# Comparing minibinder mutants against an HD-GYP domain-containing protein

The target is an HD-GYP domain-containing protein from Cytobacillus.

Target sequence: MIFKEVEKINEELLEETHTLVTALFHHCLDTYMHSFRVGDELYAFSNFLGFSNAQEIFVLGLLHDIGKLKIPYSLLNKTTPLTKSEFAEIKNHADYGKKILYKLDVFPPEYAMCVKYHHENFDGSGYFGIAGKEIPLLARMIRVIDSYDTMLNGRIYQHTKCHDVVVDEL

Starting binder: GEQQRRDIPTFMKLFRDLIADDGDEHAPVIRRVEYLIGALSSALARNELDGRATVLSFLRNYRD

Here is the predicted structure of the unmutated complex.
């Protein structure tokens, strides 16, 4: 029942999603590219799992890192080891993303909570320390797919000029 | 490669945590995740795994 209402993707939701991911593209191309891969991977995973709302889950994947809009590009693109305070600021993207989505009435509140908790670990060792079933299932799904994408595509990006290719296709 | 093979057990743990303590309302999800874990475990035992390729192929081609 709850997912059925969230499953219905209306035009206003899609327009706002487009606005937000366009902002990601201009803010940090690598975050934009990652978000689209995670969205695509979540779509396939949700269909595999038998969810009827795979398009909604795709949108949630696109938006999971939207809080990085509030983090300076120079910090996101830093190639040297992060200080403790720099890492703490990057961790804030989870809460920033929740706040961005929660302010926008077009998104179900559940999207904001999934984005807030997408770095939680089942044993409670994540960013906010919630554990087990207190972590929304969709947040746990995002966590799995986000980790999968980072494991595989981080190496691919080191050898690819994705920015030039994406710009040429836009 | 070699790093991806070392990462597969960690990734399989994430799958197991996904379905832990979810109860009967997610039973179809649990079965499908357990099947994926089994497929990954078998591929790892055969030393065949690029984990991305195996998981993506399975997800895109799975039928009930």
């Amino acid at each position: 029942m709850i997912f059925k209402e969230v499953e219905k993707i209306n035009e206003e939701l899609l327009e706002e999603t487009h606005t937000l991911v366009t902002a990601l593209f201009h803010h940090c191309l690598d975050t934009y590219m990652h978000s689209f891969r995670v969205g695509d991977e979540l779509y396939a995973f949700s269909n595999f799992l038998g969810f009827s709302n795979a398009q909604e889950i795709f949108v949630l994947g696109l938006l999971h890192d939207i809080g990085k809009l509030k983090i300076p590009y120079s910090l996101l693109n830093k190639t040297t080891p992060l200080t403790k305070s720099e890492f703490a600021e990057i961790k804030n993207h989870a809460d920033y993303g929740k706040k961005i989505l929660y302010k926008l009435d077009v998104f179900p509140p559940e999207y904001a909570m999934c984005v807030k908790y997408h770095h939680e670990n089942f044993d409670g060792s994540g960013y906010f320390g919630i554990a087990g079933k207190e972590i929304p299932l969709l947040a746990r799904m995002i966590r799995v797919i986000d980790s999968y994408d980072t494991m595989l595509n981080g190496r691919i990006y080191q050898h690819t000029k994705c920015h030039d290719v994406v710009v040429d296709e836009l | 490669g070699e790093q991806q093979r070392r990462d597969i057990p960690t990734f399989m743990k994430l799958f197991r945590d996904l379905i832990a303590d979810d109860g009967d309302e997610h039973a179809p999800v649990i079965r499908r995740v357990e099947y994926l874990i089994g497929a990954l475990s078998s591929a790892l035992a055969r030393n065949e795994l690029d984990g991305r390729a195996t998981v993506l192929s399975f997800l895109r081609n799975y039928r009930d």

All structures and effects here are computed rather than measured, by predicting each complex and comparing how the interfaces rate.

## L36A and F58P

L36A in binder helix 2, together with F58P in helix 3, ranks worse than the start. Neither design docks reliably in the model, so contacts cannot explain the difference. Both mutations remove hydrophobic bulk, and proline tends to break helices, so either could contribute. The start remains the working design.

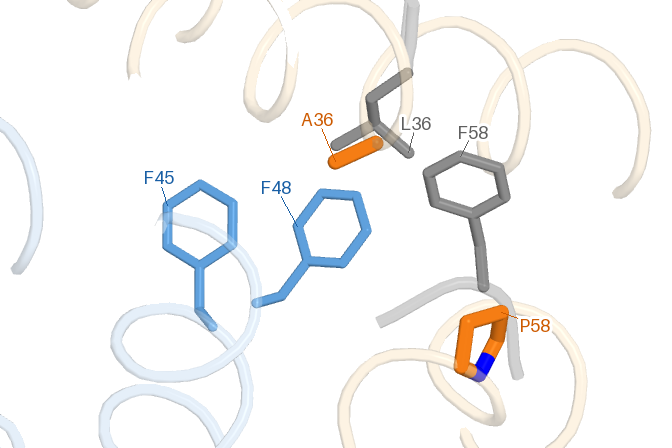
L36A and F58P near target F45 and F48, with old side chains gray, new ones orange and target residues blue. Dashes in these pictures mark polar contacts in a single prediction; some don't hold up in repeat predictions, and the text doesn't count them.

## R32M

R32M, in helix 2, is predicted to be deleterious. Methionine keeps much of arginine's length but lacks its charge and side-chain hydrogen bond donors. Those may matter here, although the binder's placement is too uncertain to identify a partner. R32 stays.

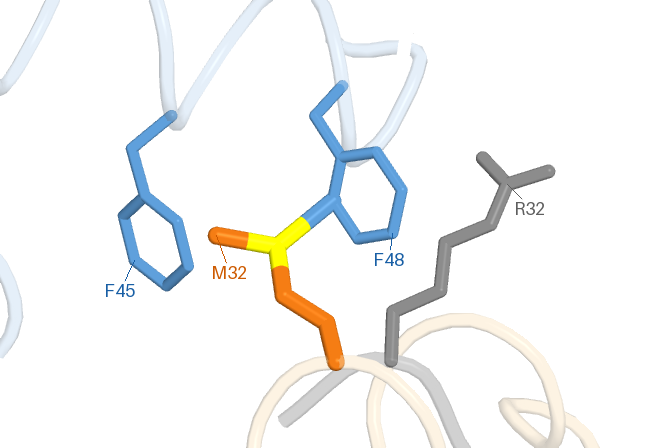
R32M near target F45 and F48, with the old binder overlaid on the new pose.

## R52A

Trimming a helix 3 arginine with R52A is expected to reduce affinity. Alanine suits helices, so the missing reach or charge is a likelier cause than a disrupted backbone. No dependable contacts confirm this, and the mutation is dropped.

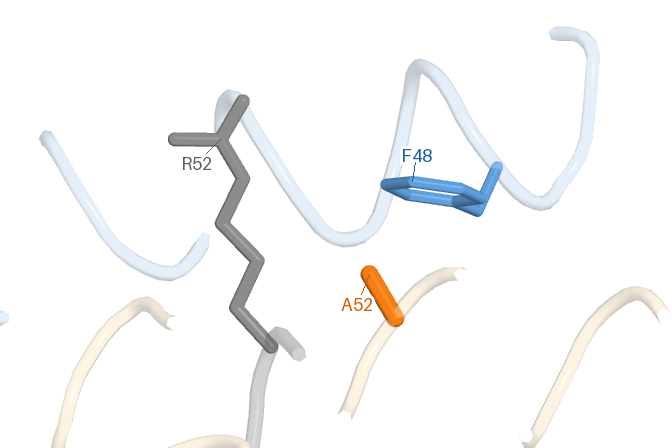
R52A beside target F48, with the old binder superimposed on the new pose.

## F11W

F11W, in helix 1, gives a predicted loss and is set aside. The position stays aromatic, which hints that tryptophan's larger ring is harder to accommodate, but the complex is too poorly defined to show a clash.

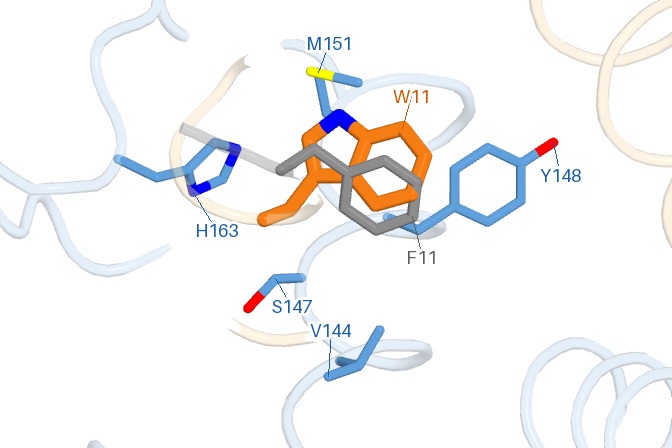
F11W with target V144, S147, Y148, M151 and H163.

## R60K

The conservative helix 3 swap R60K is predicted to be neutral. Both side chains are long and positively charged, and neither version finds a convincing position on the target. The working design is unchanged.

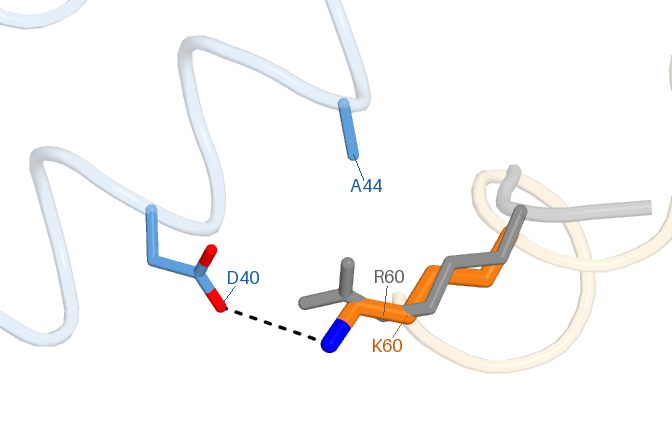
R60K near target D40 and A44.

## Q3S and R60A

Pairing Q3S in helix 1 with R60A in helix 3 leaves the ranking about level. Position 60 now loses its charge entirely, suggesting that it contributes little while the docking is unresolved, unless the two mutations offset each other. Neither is kept.

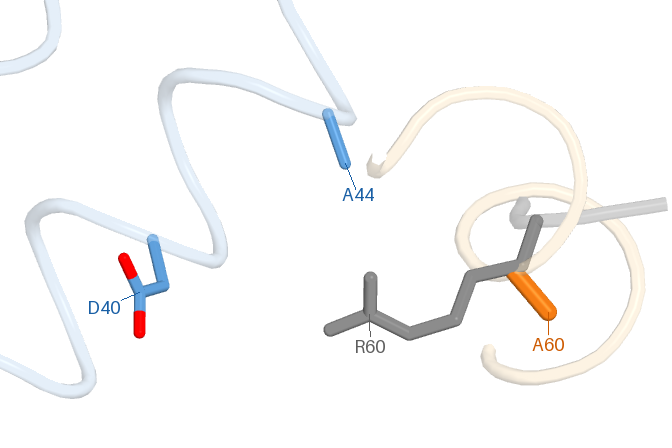
R60A near target D40 and A44.

## F15R and A53M

The mutant carrying F15R in helix 1 and A53M in helix 3 is expected to be a weaker binder. One mutation replaces an aromatic ring with a charge, while the other adds nonpolar bulk. Without trustworthy contacts or single mutants, the cause stays open, and both are discarded.

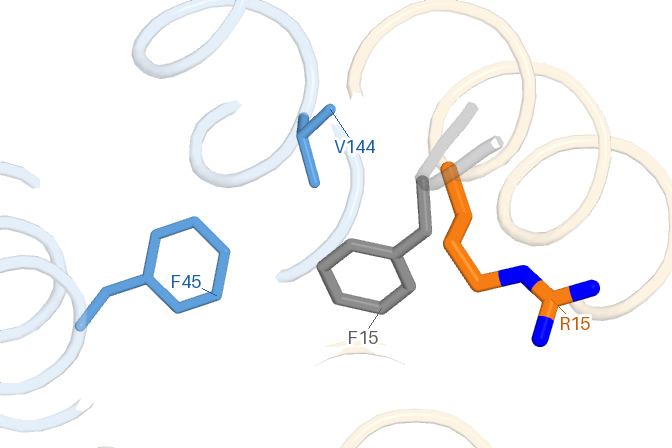
F15R beside target F45 and V144.

## Q4M and A20E

Q4M in helix 1 plus A20E in the following loop ranks worse. The helix loses a polar amide and an already acidic loop gains another negative charge. Local repulsion is conceivable, but the uncertain pose offers no explanation. The start is retained.

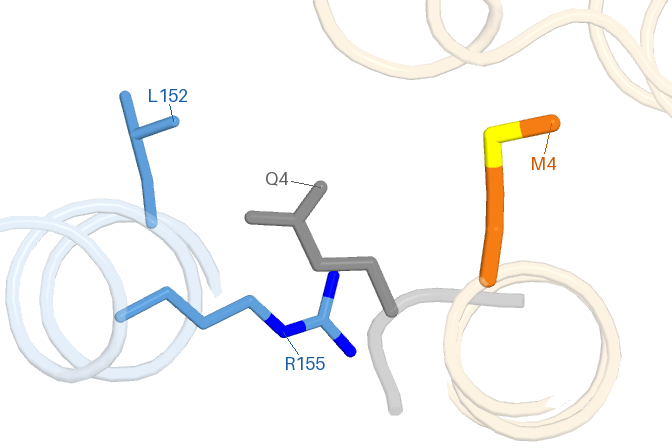
Q4M near target L152 and R155.

## Q3E and V29I

Little change in affinity is expected from Q3E in helix 1 combined with V29I in helix 2. Glutamate resembles glutamine in shape, and isoleucine adds just one carbon while keeping valine's branching next to the backbone. The binder still lacks a well-defined placement, and neither mutation carries forward.

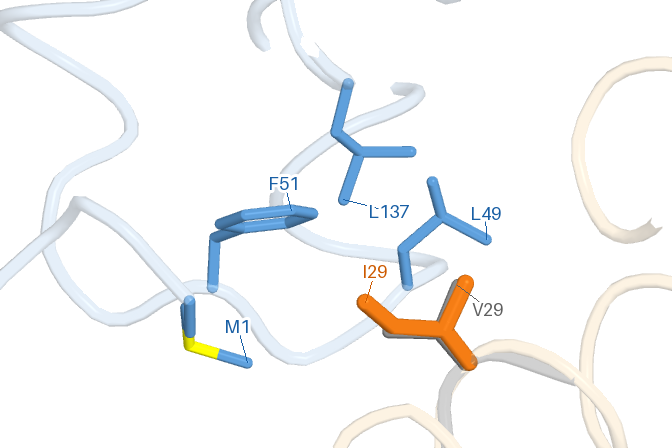
V29I with target M1, L49, F51 and L137.

## R6S and V29M

R6S in helix 1 with V29M in helix 2 brings a large predicted gain. The binder now settles into a credible pose, with its M29 against a hydrophobic cluster formed by target L49, F51 and L137. Methionine is longer and more flexible than valine or isoleucine, so it plausibly fills a space they cannot reach.

Binder S6 has no consistent target contact. That makes M29 the easier explanation, but removing the arginine could also help, and the two are not tested separately. Both enter the working design.

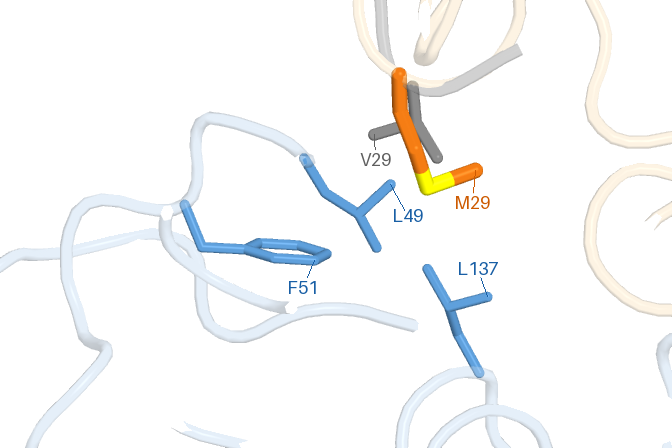
V29M with target L49, F51 and L137.

## A20M and L56V

The loop mutation A20M, combined with L56V in helix 3, is expected to reduce affinity. Binder M20 lies against target F122, as alanine does, and V56 rests on target Y148, which leucine only grazes.

The pose also moves. Binder F11, L14 and L18 pick up packing with target S147, R143 and V144, respectively. However, the backbone hydrogen bond from binder L18 to target R140 disappears, and binder T10 and R52 lose target M151 and Y148. The new packing apparently does not repay these losses, so both mutations are left out.

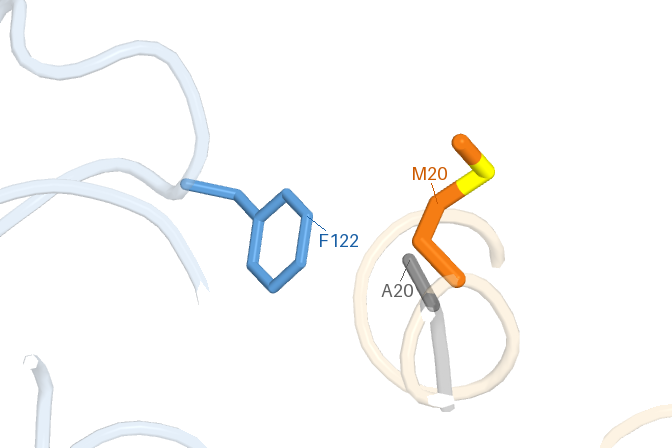
A20M beside target F122.

## F15L and L59M

Together, F15L in helix 1 and L59M in helix 3 are predicted to be beneficial. Binder L15 keeps phenylalanine's contacts with target F45 and V144, so a ring seems unnecessary there. Binder L59 touches target A44, F45 and Y148, whereas M59 sits against F45 and F48, aromatic partners that suit a pliable methionine.

As the binder shifts, its F11 gains target V144 and its Y35 gains target F48. Binder T10, R52 and F58 give up target M151, Y148 and F48, respectively. The benefit may come from this overall reseating, and both mutations are carried forward.

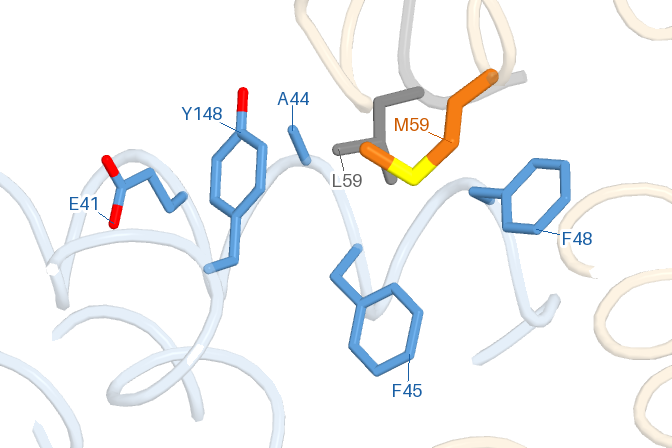
L59M with target E41, A44, F45, F48 and Y148.

## D21G and G51L

Adding D21G in the loop and G51L in helix 3 is expected to enhance affinity. Binder position 21 keeps its hydrogen bond to target K133, which uses the backbone and so needs no aspartate side chain. Binder G51 makes no lasting contact, but L51 reaches target Y148, M151 and L152, a largely nonpolar patch well matched to leucine.

Helix 1 engages the same region: binder Q3 leans on target R155, D7 forms a salt bridge with that arginine, and T10 regains target M151. Binder L14 loses target V144. Covering the patch probably helps, though a more flexible loop might too. The working design takes both mutations.

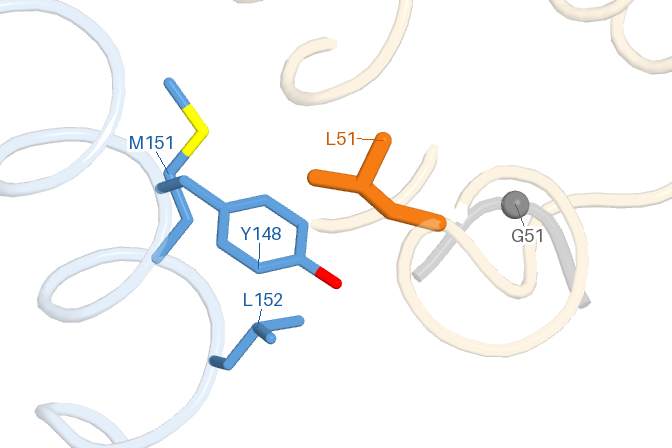
G51L with target Y148, M151 and L152.

## L15V and R32I

With L15V in helix 1 and R32I in helix 2, the mutant ranks far worse. In the working design, binder L15 contacts target F45, while binder R32 lies along target F48 and L49 and hydrogen bonds to the L49 backbone. The mutant can no longer be placed with confidence.

Isoleucine cannot supply that hydrogen bond, and both replacements are shorter, beta-branched and less comfortable in helices. The earlier R32M result supports a role for arginine, but does not clear L15V. Neither mutation is adopted.

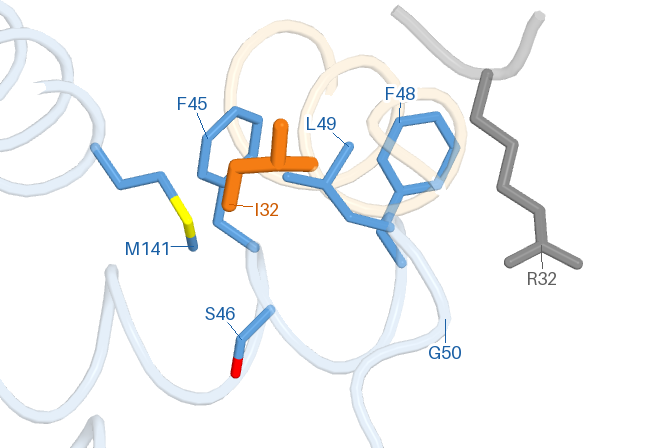
R32I near target F45, F48 and L49, with the mutant overlaid on the earlier design's pose.

## D22L

The single loop mutation D22L is expected to make a much stronger binder. It gives up the salt bridge between binder D22 and target R140, and the new leucine nestles against target L137. Meanwhile, binder A20 gains a backbone hydrogen bond to target R140.

The arginine thus gets a replacement polar partner while more hydrophobic surface is covered. Exposed salt bridges often contribute little because water competes for both charges, which may explain why the trade is favorable. D22L joins the working design.

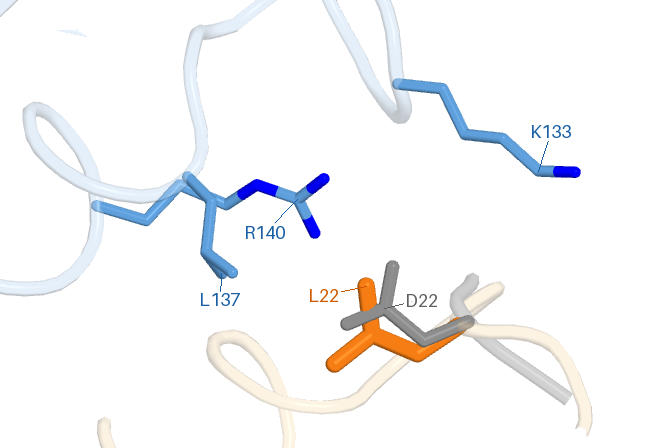
D22L with target K133, L137 and R140.

## Q3L

A predicted loss follows from Q3L in helix 1. Binder Q3 rests on target R155, whereas L3 contacts target Y148, M151 and L152, the patch already served by binder L51. L51 in turn loses Y148 and L152, and the hydrogen bond from binder A20 to target R140 also goes. The two leucines appear to compete for one surface, so Q3 stays.

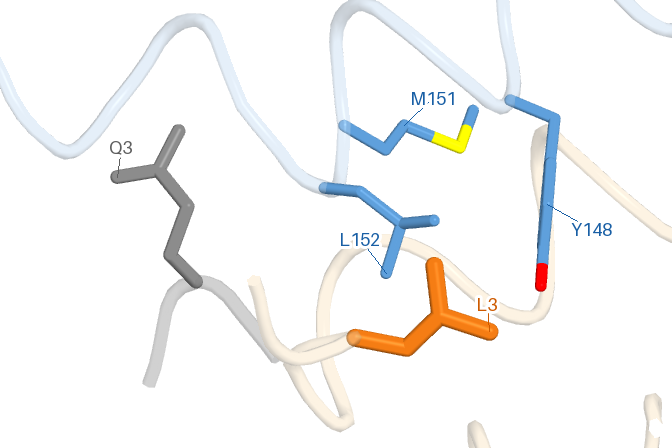
Q3L with target Y148, M151 and L152, the old binder superimposed on the new pose.

## The resulting design and what the target favors

The best design combines R6S, F15L, D21G, D22L, V29M, G51L and L59M. It ranks far better than the start and has a confidently predicted interface.

Final binder: GEQQRSDIPTFMKLLRDLIAGLGDEHAPMIRRVEYLIGALSSALARNELDLRATVLSFMRNYRD

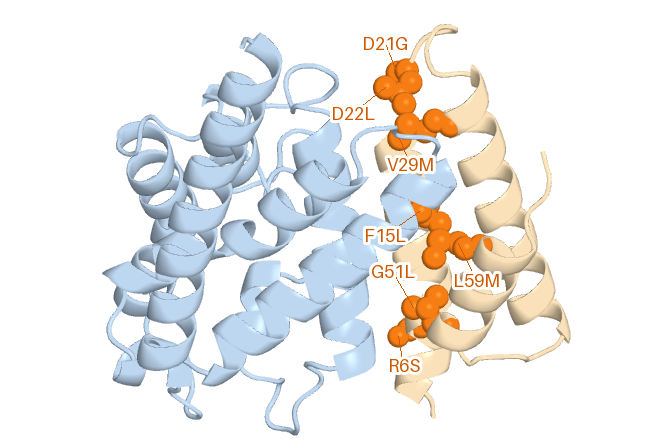
The whole final complex, with the target pale blue, the binder pale orange and side chains that differ from the start as orange spheres.

The predictions favor hydrophobic side chains with enough reach to cover three target patches. Binder M29 meets target L49, F51 and L137, with binder L22 joining it on L137. Target F45 takes binder L15, L18 and M59, while target F48 takes binder R32, L36, F58, M59 and Y62. Binder F11 and L51 between them cover target V144, Y148, M151 and L152, supported by binder T10, R52 and V55. Of the retained mutations, only D22L has its predicted benefit shown in isolation.

Around these patches, the favored design keeps specific polar links: binder R32 to the target L49 backbone, binder D7 to target R155, and the binder L18 and A20 backbones to target R140. A small residue appears to suit binder position 20, beside target F122, though larger ones appear only in double mutants.

The predictions argue against nonpolar replacements for binder R32, truncating R52, enlarging F11 to tryptophan, or placing a competing leucine at position 3. More tentatively, they disfavor a charged or short branched residue at position 15, alanine at 36 and proline at 58. Added hydrophobic bulk looks most useful where it covers available nonpolar surface and leaves the backbone hydrogen bonds intact.